Designing a minibinder against a bacterial GIY-YIG domain protein

How does a small helical protein grip a surface that is partly oily and partly charged? The target, a bacterial GIY-YIG domain-containing protein, offers a helix where alanine, glycine and leucine lie beside arginine and glutamate, with loops contributing proline, phenylalanine and polar groups. A binder must cover the nonpolar parts while leaving the charges with water or a partner.

The target sequence is: MNVADLRPKPPHQVDFSLYSASRTPEYSGCYCLTNASGDILYIGQAASIRQRLSQHFDSDKRSANTIHGRISVAWWCEFNEAGISALERGWIESARLCDGNLPPLNRIGAPI

The starting binder, 64 residues long, is: RESAYEILERLAEEGNLPEMEKILRDNGFSEEWVDIFMEYFSNSERLRPPGLELLRAFLEKREQ

Modelled complex:
């Protein structure tokens, strides 16, 4: 599944790198991590987009390989904190319908 | 009196998508969000539960 197929499509993006954390907002929302082509590798929610993406930028996740490549881009949308679990589920179920499984880094035993 | 959420939940179970779309517009959702909700409700029965949860989150936000 590609990030362009998410509904809502996340309108914001940064390169997945240690340098990117200061370019991300504090607000709540949902995010995804993709390869360079926008193929979805991970879907998550956060009360603070900056705090959560900073944790991912600093983690072993930076070097994780999947059958669809490495994480290259982080995407996010702002959403009310009360609704971020509902939006995350919507994105995850869309991925399950499209791909027949969770994104590779959301699966049980994944490094993230 | 039946809430907007309860009406939309019932219409989704009945598959009455045109009436759902009308009620979403009448409740002041943007065209973008109406289209997003209708995509959740029309695509697959697997997307109906998360679509309804998302709808509930919007309606609860408005009541604050």
């Amino acid at each position: 599944m590609n990030v362009a197929d998410l509904r809502p499509k996340p309108p914001h993006q940064v390169d997945f790198s240690l340098y990117s954390a200061s370019r991300t907002p504090e607000y709540s929302g949902c995010y995804c991590l993709t390869n360079a082509s926008g193929d979805i590798l991970y879907i998550g929610q956060a009360a603070s987009i900056r705090q959560r993406l900073s944790q991912h930028f600093d983690s072993d996740k930076r070097s994780a390989n999947t059958i669809h490549g490495r994480i290259s881009v982080a995407w996010w949308c702002e959403f009310n904190e009360a609704g971020i679990s509902a939006l995350e589920r919507g994105w995850i179920e869309s991925a399950r319908l499209c791909d027949g499984n969770l994104p590779p880094l959301n699966r049980i035993g994944a490094p993230i | 009196r039946e809430s907007a959420y309860e009406i939309l939940e019932r219409l989704a179970e009945e598959g009455n998508l045109p009436e759902m779309e009308k009620i979403l517009r009448d409740n002041g959702f943007s065209e973008e969000w109406v289209d997003i909700f209708m995509e959740y409700f029309s695509n697959s029965e697997r997307l109906r539960p998360p679509g309804l949860e998302l709808l509930r989150a919007f309606l609860e936000k408005r009541e604050q």

All structures and outcomes here are computed: each verdict rests on a predicted interface, with no assay behind it.

In the starting model, the binder's third helix lies against target Arg7 and Pro8, with binder Tyr40 hydrogen bonding to the Arg7 backbone. Its fourth helix runs along the target from Phe79 to Leu97. Every substitution is made in the binder, and each mutant is compared with the parent, the best design up to that point.

Problem. What does p.Ser44Thr do in the loop between those binder helices?

Solution. It is predicted to be neutral, and the parent stays. Ser44 rests against target Leu97, whereas threonine keeps no consistent contact, and binder Arg46 picks up packing against target Glu93. Either the Leu97 contact matters little or the new packing offsets its loss.

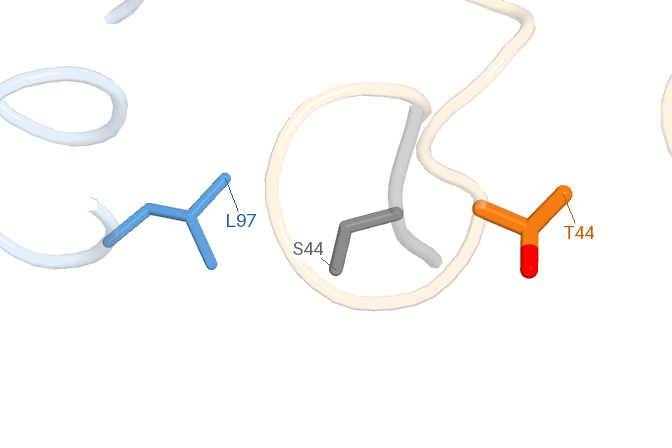
Substitution p.Ser44Thr near target Leu97, with the old side chain gray, the new one orange and target residues blue. Throughout, dashed lines are the polar contacts of just the one model drawn; only those that persist from model to model count as bonds in the text.

Problem. What follows from p.Pro50Ser, in the fourth helix?

Solution. The modelled interface deteriorates, so proline is kept. Its ring lies against target Arg89, Gly90 and Glu93, while the serine mutant cannot be placed reliably. Glycine has no side chain and leaves an exposed stretch of helix, which a small polar serine probably covers poorly.

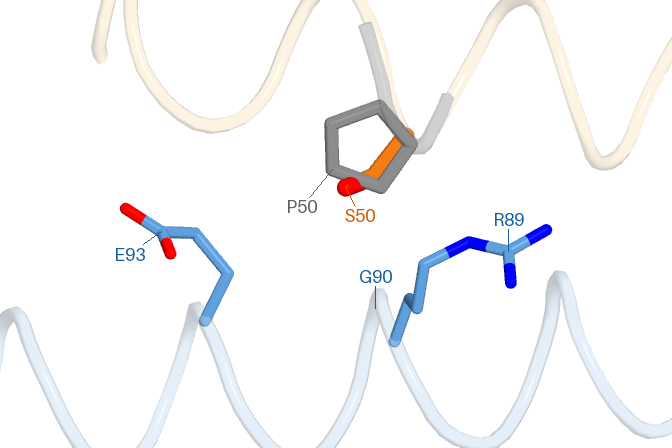
Substitution p.Pro50Ser with target Arg89, Gly90 and Glu93.

Problem. How does the binder respond to p.Arg46Leu in the loop?

Solution. It is predicted to bind much more weakly, and the parent stands. Arg46 forms a salt bridge with target Glu93, although it also sits near the like charge of target Arg96. With leucine, no dependable pose emerges. Any relief from repulsion seems to be outweighed by losing a long, positive neighbour for the glutamate.

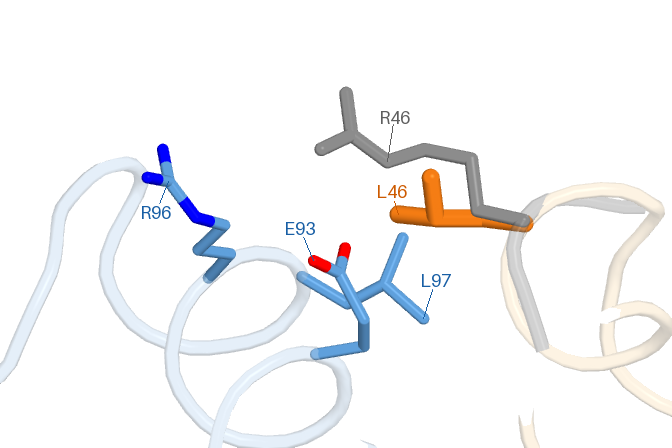
Substitution p.Arg46Leu, overlaid on the parent's pose, with target Glu93, Arg96 and Leu97.

Problem. What happens when p.Pro50Ile and p.Ala57Ser are made together in the fourth helix?

Solution. The modelled interface improves, and this mutant becomes the parent. Ile50 meets target Arg89, Gly90 and Glu93, just as proline does. Ala57 only grazes target Gly83, and Ser57 has no stable contact in this model. Isoleucine plausibly gives fuller cover to the glycine and the hydrocarbon stems of its charged neighbours, but this mutant cannot divide the credit.

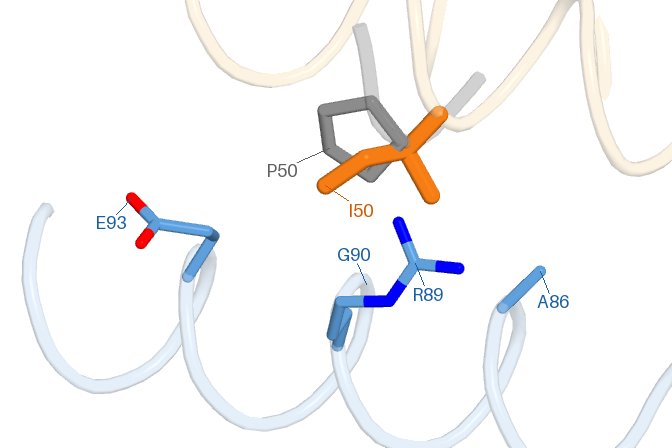
Substitution p.Pro50Ile with target Ala86, Arg89, Gly90 and Glu93.

Problem. Does p.Leu54Ile, an exchange of isomers one helical turn further on, matter?

Solution. It is predicted to be beneficial and is carried forward. Both side chains sit against target Phe79, Ala86 and Leu87, a wholly nonpolar patch, so the contacts alone do not explain the gain. Isoleucine branches closer to the backbone and may fit that patch more snugly.

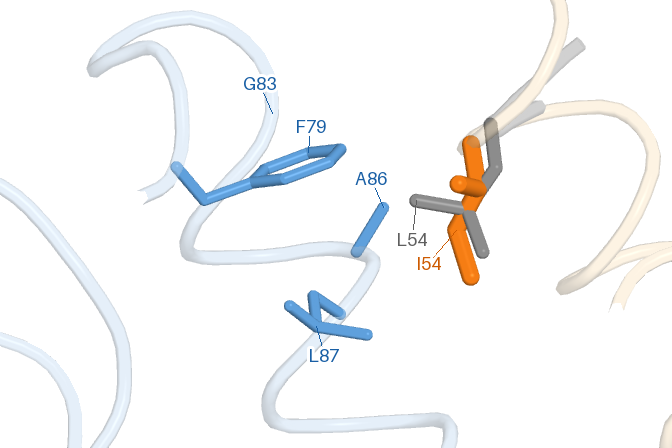
Substitution p.Leu54Ile with target Phe79, Gly83, Ala86 and Leu87.

Problem. What is the effect of p.Phe58Gln, beside target Phe79?

Solution. The mutant is predicted to bind more tightly and takes over as parent. Glutamine packs against Phe79 as phenylalanine does, and binder Lys61 regains a contact with target Asn80 seen in the starting design. An aromatic partner is apparently unnecessary here. Glutamine may suit the edge of the patch, laying its methylenes on the ring while its amide stays hydrated.

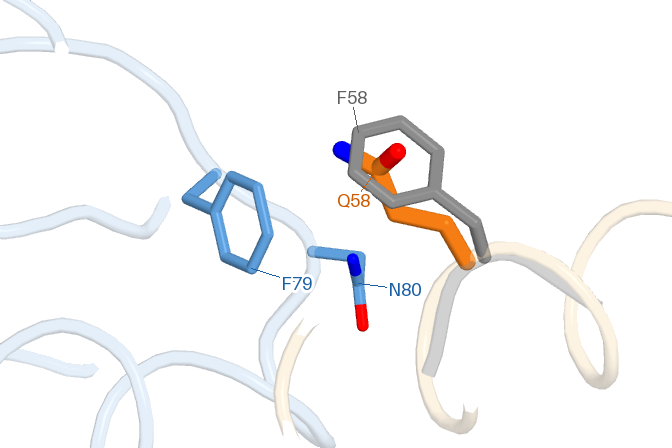
Substitution p.Phe58Gln with target Phe79 and Asn80.

Problem. How does p.Arg46Lys fare in combination with p.Ile54Pro?

Solution. The modelled interface deteriorates sharply, and neither is kept. In the parent, Arg46 packs and pairs with target Glu93, and Ile54 covers target Phe79, Ala86 and Leu87. The mutant's position on the target is uncertain. Proline lacks a backbone amide hydrogen and tends to break a helix from within, making it the likelier cause, though both changes are present.

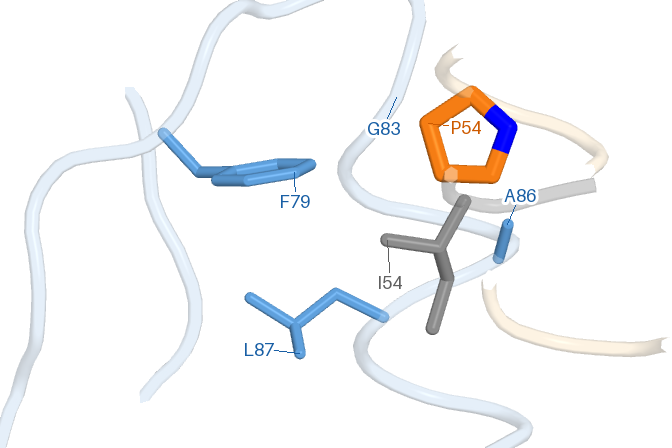
Substitution p.Ile54Pro with target Phe79, Gly83, Ala86 and Leu87.

Problem. And if p.Arg46Lys is paired with p.Lys61Glu, late in the fourth helix?

Solution. This pair is predicted to be neutral, leaving the parent in place. Lys46 still lies against target Glu93, although the salt bridge is gone, and Glu61 touches target Asn80 as lysine does. Unless the effects cancel, position 46 can manage with a positive side chain that is not directly paired, and position 61 accepts either charge. This also points to proline as the trouble in the previous mutant.

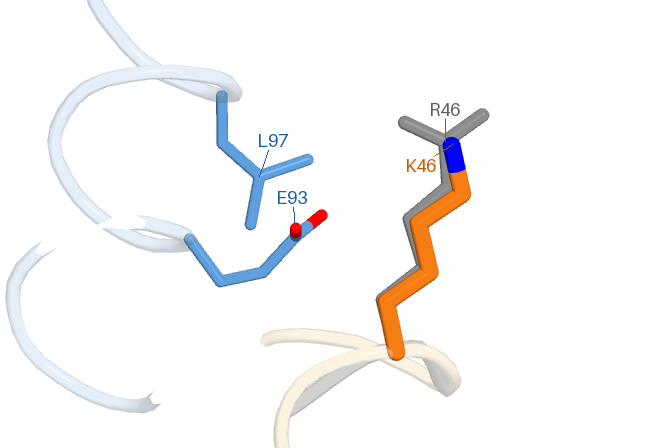
Substitution p.Arg46Lys with target Glu93 and Leu97.

Problem. What comes of introducing aspartate twice, through p.Ile36Asp and p.Arg46Asp?

Solution. Binding is predicted to be far weaker, and the parent is retained. Ile36, in the third helix, packs against target Arg7 and Pro8, while Arg46 pairs with target Glu93. The mutant has no trustworthy pose. Asp36 removes nonpolar surface, and Asp46 would bring negative charge toward a glutamate, so either could be responsible.

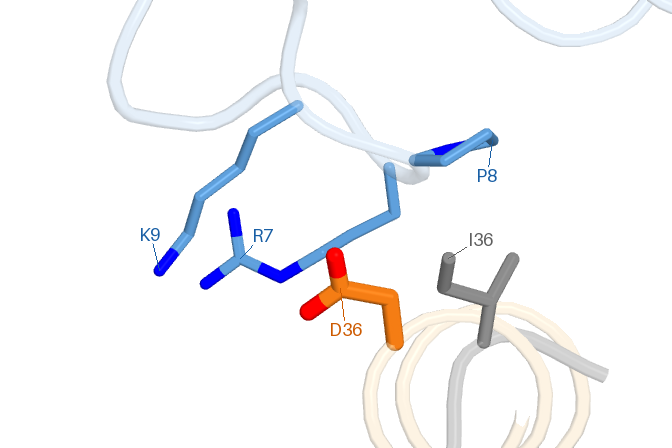
Substitution p.Ile36Asp with target Arg7, Pro8 and Lys9.

Problem. What do the rings of p.Ile50Phe and p.Gln58His bring to the fourth helix?

Solution. Together they are predicted to be strongly deleterious, and both are dropped. Phe50 still meets target Arg89, Gly90 and Glu93, His58 still meets target Phe79, and binder Arg46 even adds a contact with target Leu97. These contacts do not account for the loss. A rigid phenyl ring may be too bulky over the glycine, but histidine cannot be excluded as the cause.

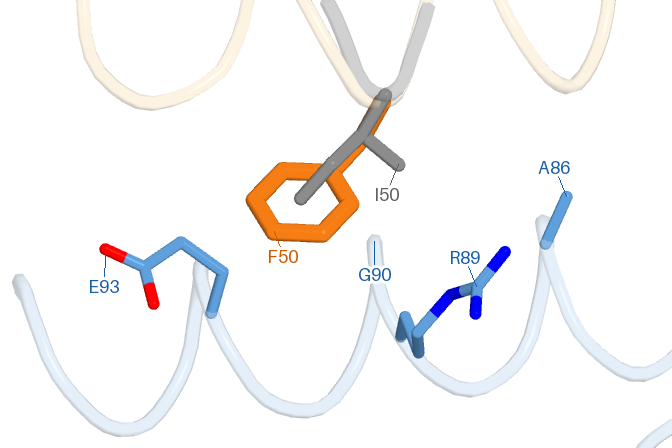
Substitution p.Ile50Phe with target Ala86, Arg89, Gly90 and Glu93.

Problem. Where do p.Leu47Trp and p.Ser57Thr, both in the fourth helix, leave the interface?

Solution. The modelled interface deteriorates greatly, so the parent remains. Leu47 nestles against target Glu93 and Leu97, and Ser57 only brushes target Phe79, Asn80, Ala82 and Gly83. The mutant finds no convincing pose. Tryptophan could crowd the space that leucine fills, although threonine's extra methyl might also intrude.

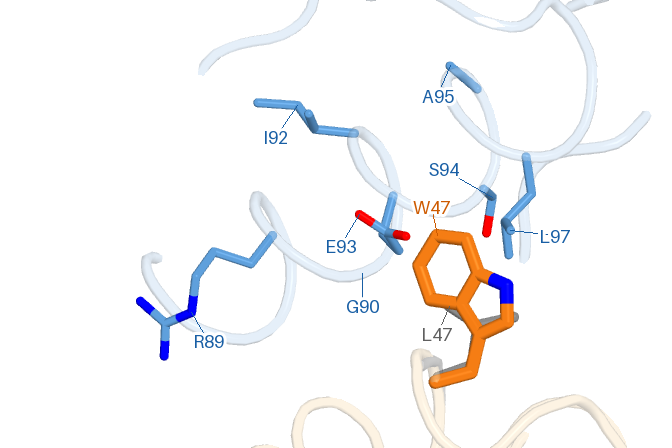
Substitution p.Leu47Trp, overlaid on the parent's pose, with nearby target residues including Gly90, Glu93, Ser94 and Leu97.

Problem. What about p.Leu47Tyr together with p.Lys61Thr?

Solution. Again the prediction is for much weaker binding, and neither is adopted. Without a reliable pose, we cannot tell what replaces the contacts of Leu47 with target Glu93 and Leu97, or of Lys61 with target Asn80. Since position 61 appears to tolerate glutamate, suspicion falls on an aromatic ring at 47, the feature shared with the previous mutant. Neither mutant tests that alone.

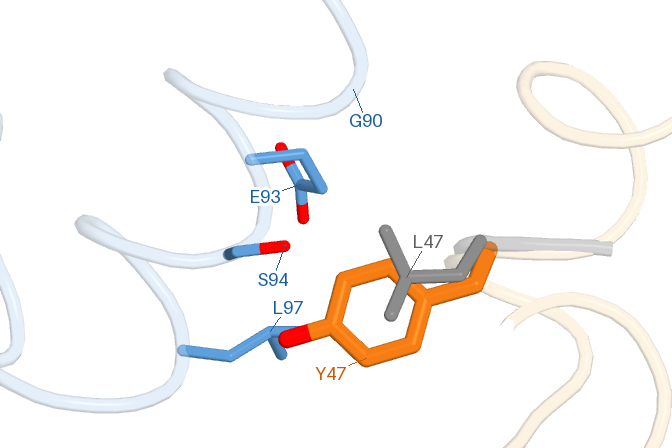
Substitution p.Leu47Tyr, overlaid on the parent's pose, with target Gly90, Glu93, Ser94 and Leu97.

Problem. How do p.Glu53Tyr and p.Ile54Ser, neighbours in the fourth helix, affect the complex?

Solution. They are predicted to be severely deleterious, and the parent is unchanged. Glu53 forms a salt bridge with target Arg89, and Ile54 covers target Phe79, Ala86 and Leu87, whereas the mutant cannot be positioned with confidence. Serine probably leaves that nonpolar patch underfilled, but the lost charge or tyrosine's bulk may contribute.

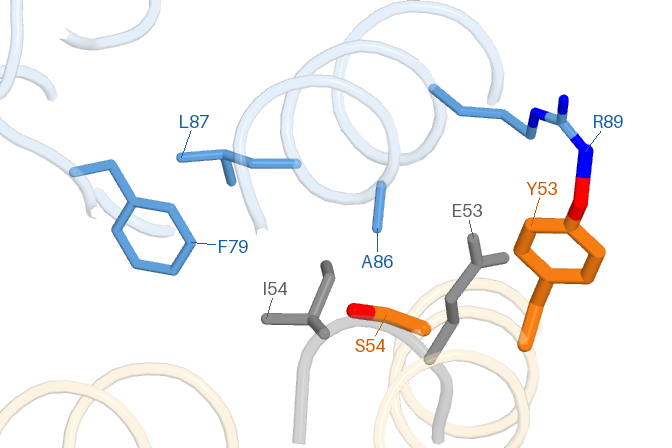
Substitutions p.Glu53Tyr and p.Ile54Ser with target Phe79, Ala86, Leu87 and Arg89.

Problem. What results from p.Phe37Tyr and p.Glu39Trp in the third helix?

Solution. The modelled interface improves, and both enter the new parent. Position 37 makes no lasting target contact with either ring. Glu39 both packs against target Arg7 and forms a salt bridge with it, while Trp39 keeps only the packing. An indole face can associate favorably with arginine's positive group, which may more than replace an exposed ion pair. An indirect effect of Tyr37 remains possible.

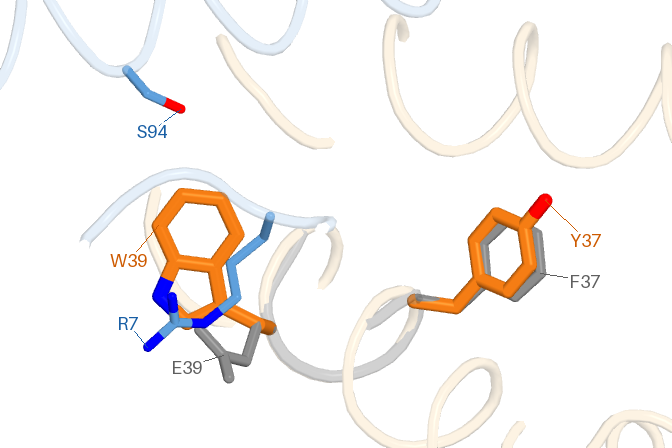
Substitutions p.Glu39Trp and p.Phe37Tyr with target Arg7 and Ser94.

Problem. What does p.Trp33Asp do, earlier in that helix?

Solution. This mutant is predicted to bind far more weakly, so tryptophan stays. Trp33 spans target Pro8 and Phe79, linking segments that are distant in sequence, while aspartate holds no contact. A short, charged side chain seems a poor replacement for a broad ring over these nonpolar residues.

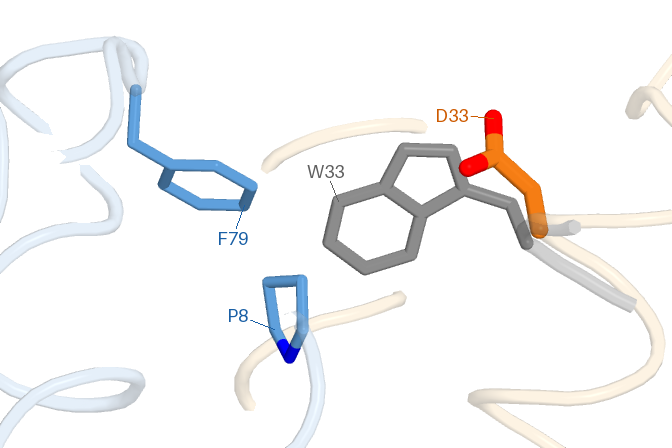
Substitution p.Trp33Asp with target Pro8 and Phe79.

Problem. What if p.Ser57Ala restores the starting residue?

Solution. The reversion is predicted to be neutral, and the parent keeps serine. In this parent, Ser57 hydrogen bonds to target Asn80, while alanine only skims target Phe79, Asn80, Ala82 and Gly83. That bond appears to add little, perhaps because water serves equally well. This suggests that Ile50 drives the earlier joint gain, although the surrounding sequence now differs.

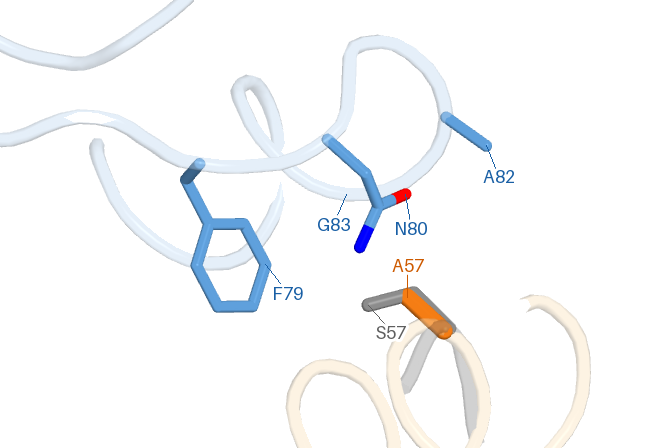
Substitution p.Ser57Ala with target Phe79, Asn80, Ala82 and Gly83.

Problem. How does p.Glu53Val, facing target Arg89, turn out?

Solution. The modelled interface is essentially unchanged, and the parent is kept. The salt bridge to Arg89 disappears, and valine packs against target Ala86 instead. The ion pair therefore seems replaceable, which makes its loss an unlikely sole explanation for the earlier result with Tyr53 and Ser54.

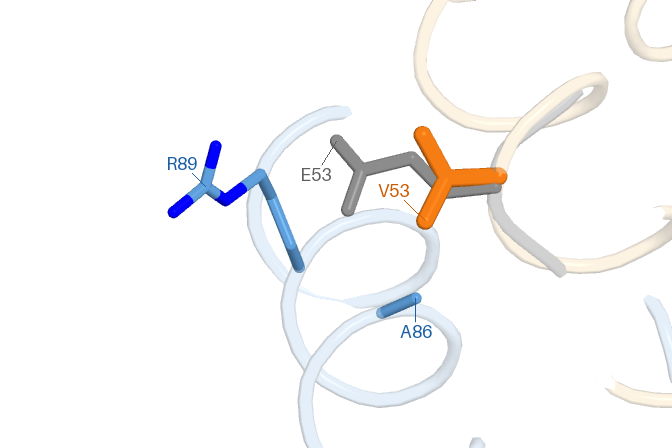
Substitution p.Glu53Val with target Ala86 and Arg89.

The best design overall carries p.Phe37Tyr, p.Glu39Trp, p.Pro50Ile, p.Leu54Ile, p.Ala57Ser and p.Phe58Gln. Its interface is modelled with confidence, and it is predicted to bind much more tightly than the starting binder.

Its sequence is: RESAYEILERLAEEGNLPEMEKILRDNGFSEEWVDIYMWYFSNSERLRPIGLEILRSQLEKREQ

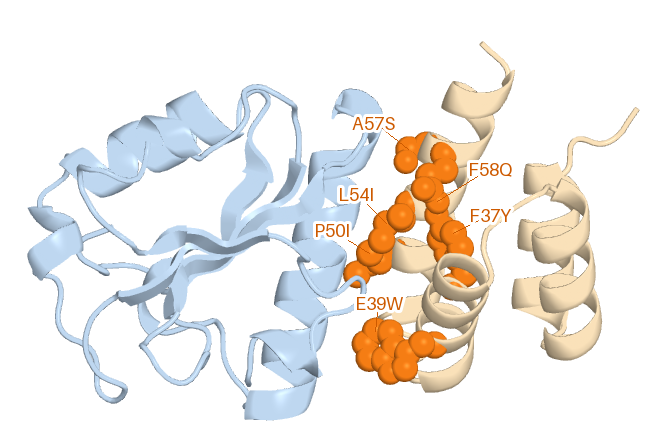
The whole final complex, with the target pale blue, the binder pale orange and side chains that differ from the start as orange spheres.

What, then, does this target want? The predictions favor medium-sized aliphatic side chains along the binder's fourth helix: Leu47 against target Glu93 and Leu97, Ile50 over target Gly90, and Ile54 on target Phe79, Ala86 and Leu87, with polar Gln58 at the edge. In the third helix they favor Trp33 across target Pro8 and Phe79, with Ile36 and Trp39 against target Arg7. Tyr40 keeps its backbone hydrogen bond there but is never varied. Binder position 46 appears to need a long, positive side chain near target Glu93, while positions 44, 53, 57 and 61 each accept an alternative.

The predictions argue against aspartate at binder position 33, leucine at 46 and serine at 50. With less certainty, because these come in paired substitutions, they also discourage aspartate at 36 or 46, aromatic rings at 47 or 50, histidine at 58, and proline or serine at 54.